Tuning a minibinder against a PqqD family protein

The surface this binder covers runs across a group of strands and onto the neighbouring helices of a PqqD family protein from Acidobacteriaceae. The 66-residue minibinder meets it with two helices and the long loop between them. All structures here are models, and every effect on binding is a computed judgement drawn from how a predicted interface scores, not a measurement.

Target sequence: MLTITPNLRSVVDHDGAVILDIPNNAMTTLNSTGAYVWERLERGMTLTAIVAELASETGTDEAVVAKDVDAFMEELKSKQLLAAF

Starting binder: PDPLEELLRRAAAVAARRRRRLAARAGAPPPPLNFEPTVITDEEGEEDYEELKRLFDEMQELARNQ

The two are predicted to dock like this:
Amino acid sequence: MLTITPNLRSVVDHDGAVILDIPNNAMTTLNSTGAYVWERLERGMTLTAIVAELASETGTDEAVVAKDVDAFMEELKSKQLLAAF
Amino acid sequence: PDPLEELLRRAAAVAARRRRRLAARAGAPPPPLNFEPTVITDEEGEEDYEELKRLFDEMQELARNQ
């Protein structure tokens, strides 16, 4: 089960997002597409649901979207913004 | 309002302005699936990068002194 790392502070809007990780002394900025995905992760949506919604909204093939979202999720994991279990 | 949240909002505005300026120089429409990580270019003295760095330092100091 993939979850947002606890105790993060963030601001999300249509132009992007900023995520502050105080314990790790790190700040992540996201562009509008990254902020879109991040907001839905904060709401507890599954990756499958996020991919379907983004593909529908952009008119992009789901397989293409899934690949890009997977790469983004790996970036979030590498920055310790996502936690398993 | 929460002072840390105000700093985060300022950082978000600066980051968005920086992204818009860099995209305008590229002249390409933003791809719908181009996720941009936090990679800050290494352009020293770039005004928006310096402000983001200053805001980050300020937010960490604020959180540390609570």

Each round mutates the working design, the best binder so far, and is compared with it.

Round 1 makes Ala11Arg, which is far inferior by the score. In the binder's first helix, Ala11 rests against Val18 on a target strand. With arginine, the model finds no reliable way to seat the binder. A long, charged side chain probably fits poorly where a methyl group meets a nonpolar surface.

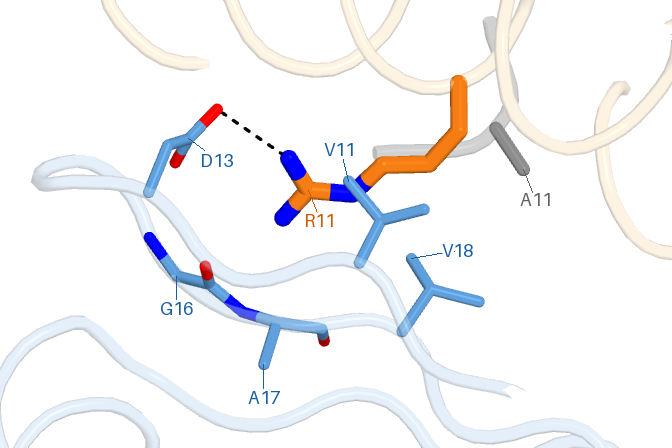
Ala11Arg near target Val11, Asp13 and Val18, with the old side chain gray, the new one orange and target residues blue. These views use one predicted model apiece and draw its polar contacts as dashes; the text follows the consensus of the predictions, so the two can differ.

Round 2 tries Pro32Ser, and the score is essentially unchanged. Pro32, in the binder's loop, hydrogen bonds through its backbone to target Thr33, whereas serine keeps no consistent contact. That bond appears dispensable, but with nothing gained, proline stays.

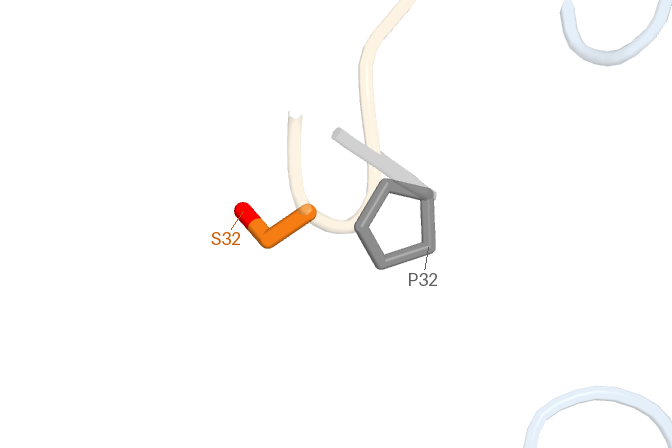
Pro32Ser, with the old binder overlaid on the new pose and no target residue near enough to draw.

Pro32Met, in round 3, also scores level with the working design and is set aside. Methionine preserves the backbone bond to target Thr33 and adds no packing. Three very different side chains perform alike, suggesting that the target asks little of this position.

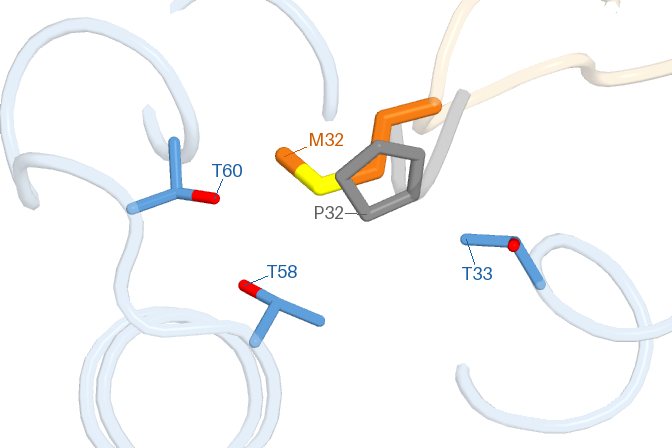
Pro32Met beside target Thr33, Thr58 and Thr60.

In round 4, Arg19Ile gives an inferior score. From the first helix, Arg19 hydrogen bonds to the backbone of target Asp15 and Leu30 and lies against Asn31. The isoleucine variant has no dependable placement. Isoleucine lacks both the reach and the hydrogen bond donors of arginine, a likely reason for the decline.

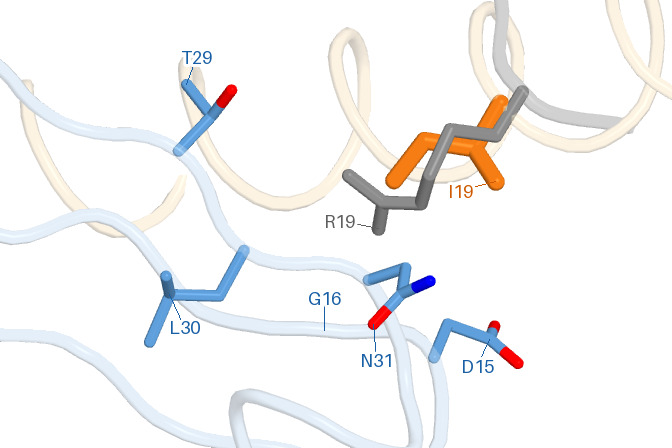
Arg19Ile overlaid on the earlier pose, near target Asp15, Leu30 and Asn31.

Round 5 introduces Met59His, and the result is inferior by the score. Met59, in the binder's second helix, packs against target Leu20; with histidine, the binder's position becomes uncertain. A flexible, nonpolar chain presumably moulds to leucine better than a rigid polar ring does. The starting binder remains the working design.

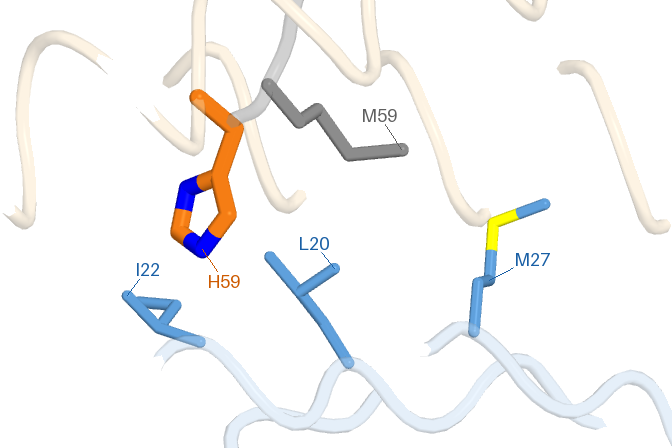
Met59His overlaid on the earlier pose, near target Leu20, Ile22 and Met27.

Round 6 pairs Ala24Pro with Glu36Asp and leaves the score about where it was. Position 24, in the first helix, makes no lasting target contact with either side chain. In the loop, Glu36 grazes target Asn31, while Asp36 brushes Thr29, Leu30 and Asn31. Binder Ile40 also gains packing on target Met27. The mutations' separate effects are unknown, and neither is kept.

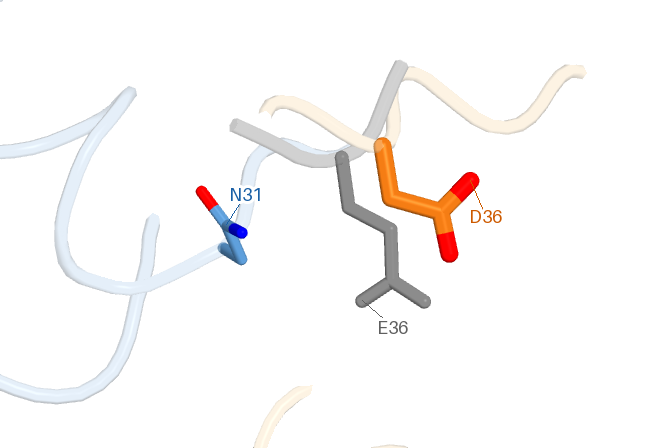
Glu36Asp beside target Asn31.

Phe56His, in round 7, is superior by the score. In the second helix, Phe56 covers target Leu20, Asn25, Ala26 and Met27. Histidine keeps the last three but leaves Leu20, and binder Gln60 loses its hydrogen bond to target Asn25. These losses do not explain the gain, though a smaller, polar ring may suit the partly polar patch. His56 enters the working design.

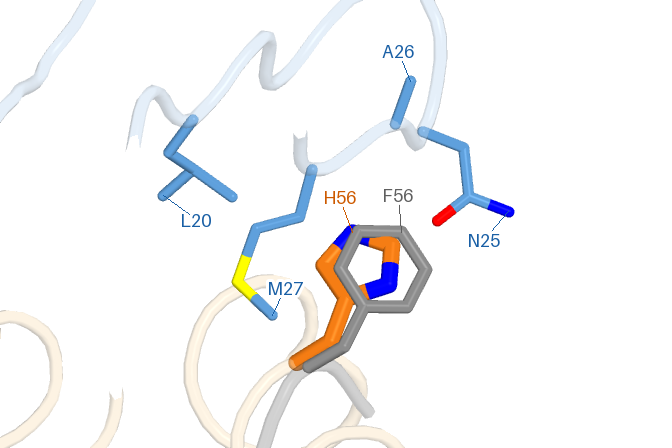
Phe56His among target Leu20, Asn25, Ala26 and Met27.

Round 8 tests Ala15Val, which scores as inferior and is dropped. Both side chains pack from the first helix onto target Thr29, so the contacts offer no clear cause. Branched valine may crowd this spot, and it generally favors helices less than alanine does.

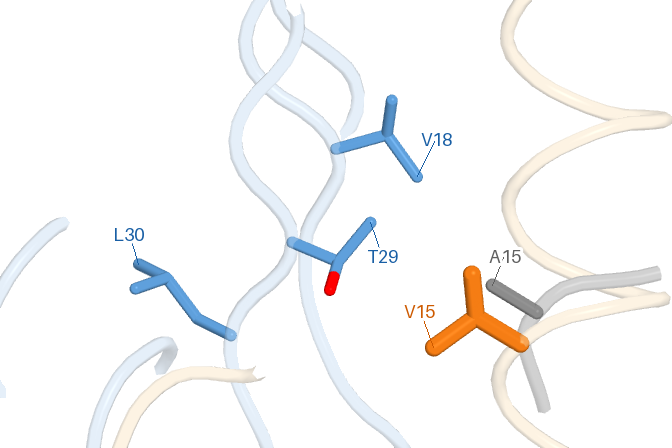
Ala15Val near target Val18, Thr29 and Leu30.

Round 9 combines Pro1Ser and Ala12Val, giving a binder that is superior by the score. Neither residue at the binder's N-terminus holds on to the target. In the first helix, however, Ala12 only skims target Val11 and Val18, while Val12 packs on both and on Asp13 and Ala17. Binder Ala16 now meets target Asp15, binder Arg20 forms a salt bridge with that aspartate, and binder Met59 reaches target Met27. Fuller nonpolar packing is a plausible explanation, but the mutations were never separated. Both are carried forward.

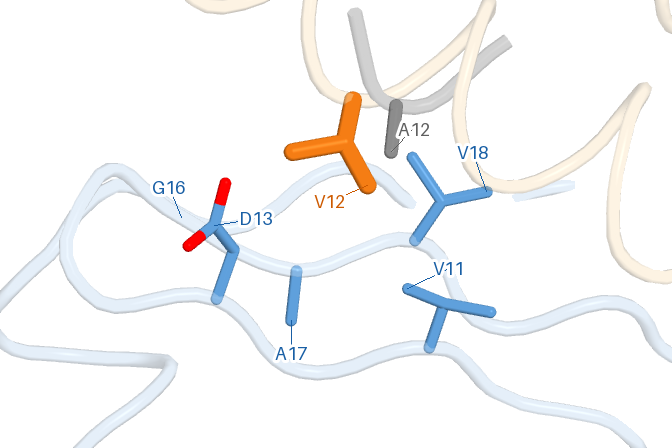
Ala12Val against target Val11, Asp13, Ala17 and Val18.

With Gln60Leu in round 10, the score is inferior. Leucine, like glutamine, reaches from the second helix to target Asn25, but binder His56 loses its own contact with that residue. A polar amide seems the better neighbour for asparagine, and Gln60 is retained.

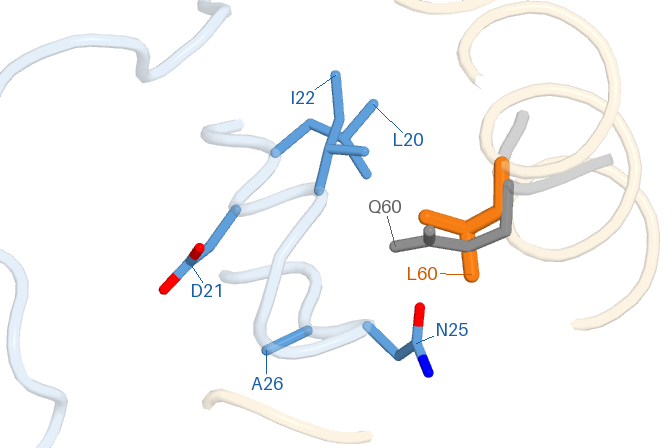
Gln60Leu near target Ile22, Asn25 and Ala26.

Round 11 makes Glu36Asp alone, and it is far superior by the score. In the working design, loop residue Glu36 now packs on and hydrogen bonds to target Thr29. Aspartate, one carbon shorter, lies against target Asn31 instead. Binder Arg19 gives up its bond to the target's Asp15 backbone, bonds to Thr29 and packs on Leu30. Binder Asn34 switches from a backbone to a side-chain bond with target Asn31.

Shortening the acid seems to free Thr29 for the arginine. Round 6 showed no such benefit, but it included Ala24Pro and used an earlier binder, so the effect may depend on context. Asp36 joins the working design.

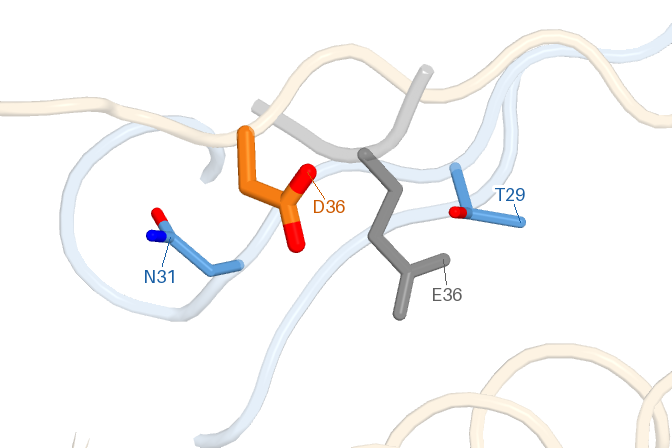
Glu36Asp beside target Thr29 and Asn31.

Round 12 brings Arg19Leu together with Val39His, and the pair is far inferior by the score. Leu19 still touches target Asn31 but forfeits arginine's bonds to Thr29 and the Leu30 backbone. In the loop, Val39 packs on target Lys79, which histidine scarcely reaches. Binder Pro32 loses its bond to target Thr33, and binder Asn34 and Phe35 lose theirs to Asn31. Round 4 makes the missing arginine a likely contributor, though His39 may share the cost.

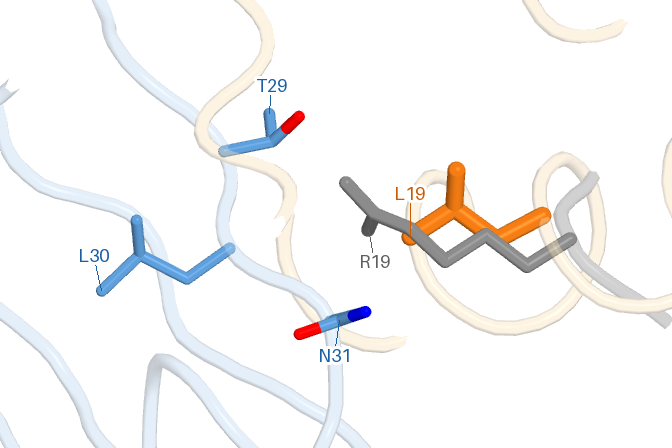
Arg19Leu near target Thr29, Leu30 and Asn31.

Leu4Val and Ala11Met, in round 13, produce a far inferior score. In the first helix, Leu4 packs on target Arg9 and Leu20, and Ala11 on target Val18; the double mutant cannot be placed with confidence. Valine may fall short, or methionine may be too large. Since methionine is uncharged, crowding would account for both this round and round 1 better than charge would.

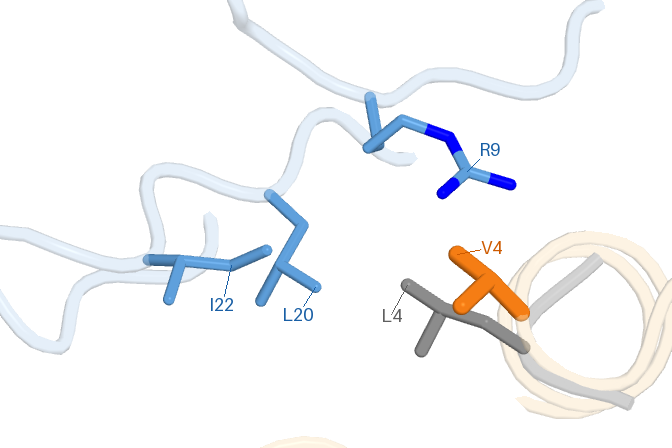
Leu4Val overlaid on the earlier pose, near target Arg9, Leu20 and Ile22.

Round 14 applies Ala11Lys and Gln60Lys, a combination the score rates far inferior. Lys11 keeps the contact with target Val18 and extends to Met27, but binder Leu8, Val12 and Ala15 lose contacts with target Arg9, Val11 and Thr29, respectively. Lys60 abandons target Asn25, which Gln60 both packs on and hydrogen bonds to at this stage. Bulk at position 11 may lever the first helix away, although either mutation could be responsible.

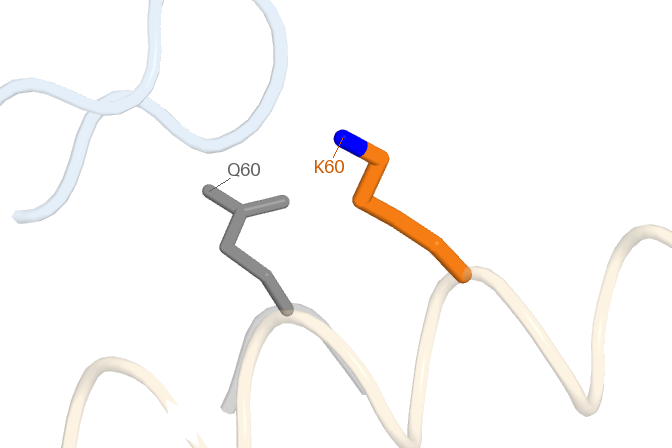
Gln60Lys, with the old binder overlaid on the new pose and no target residue near enough to draw.

In round 15, Leu4Tyr with Ile40Leu comes out far inferior by the score. Tyr4 keeps leucine's contacts and adds target Ile22. In the loop, Ile40 pairs its backbone with target Met27 and packs on Met27 and Thr29; Leu40 retains only the Met27 packing. Binder Arg19 also trades its Thr29 bond for the one to the Asp15 backbone. Isoleucine's branching favors an extended backbone and may support the pairing, but neither mutation was tested alone.

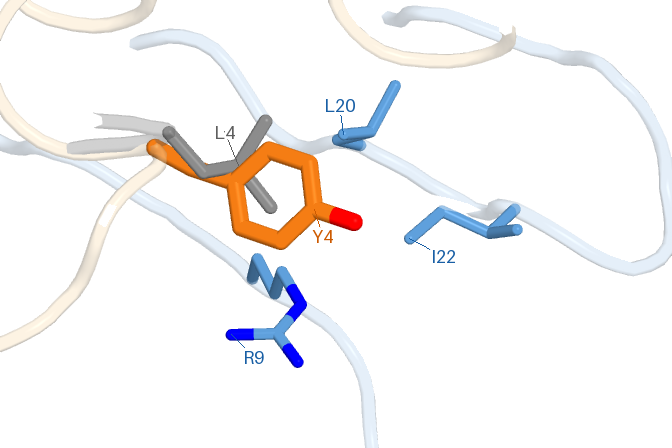
Leu4Tyr near target Arg9, Leu20 and Ile22.

Round 16 makes Pro37His, which is inferior by the score. Pro37, in the loop, nestles against Phe72, Glu75 and Lys79 on a target helix. Histidine keeps Glu75, touches Leu30 and hydrogen bonds to Lys79, but leaves Phe72. Binder Asp36 gains a backbone bond to target Asn31, while binder Arg19 again shifts from target Thr29 to Asp15. The new bonds apparently do not make up for proline's compact packing and its restraint of the loop.

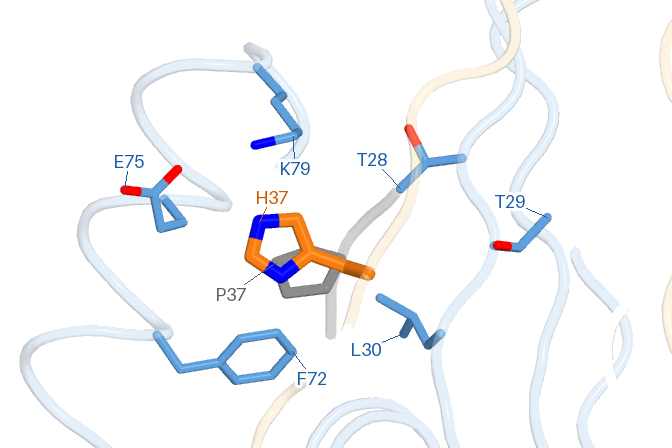
Pro37His near target Leu30, Phe72, Glu75 and Lys79.

The best design overall is the one from round 11, carrying Pro1Ser, Ala12Val, Glu36Asp and Phe56His. It is far superior to the starting binder by the score, and its interface is predicted with confidence.

Final binder: SDPLEELLRRAVAVAARRRRRLAARAGAPPPPLNFDPTVITDEEGEEDYEELKRLHDEMQELARNQ

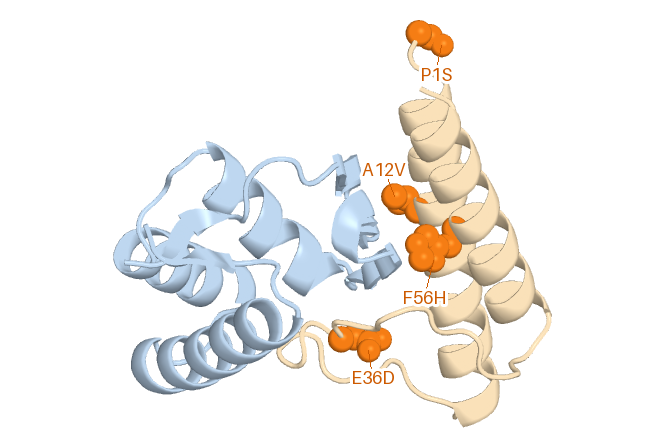
The final complex, with the target pale blue, the binder pale orange and side chains that differ from the start as orange spheres.

Along the binder's first helix, the predictions favor closely fitted nonpolar side chains: Leu4 at target Arg9 and Leu20, Leu8 and Val12 over target Val11 and Val18, and small alanines at 11 and 15. They favor arginine at 19, bonding to target Thr29 and Leu30, accompanied by the short acid Asp36.

In the loop, binder Phe35, never varied, packs among target Val37, Leu54, Val69 and Phe72. Compact Pro37 is preferred beside it, and binder Thr38 and Ile40 pair their backbones with the target strand at Thr29 and Met27. The second helix is predicted to do best with nonpolar Met59 on target Leu20 and polar His56 and Gln60 at target Asn25. Binder position 32 appears tolerant. The models argue against bulk at 11 or 15, nonpolar replacements at 19 or 60, and histidine at 37 or 59.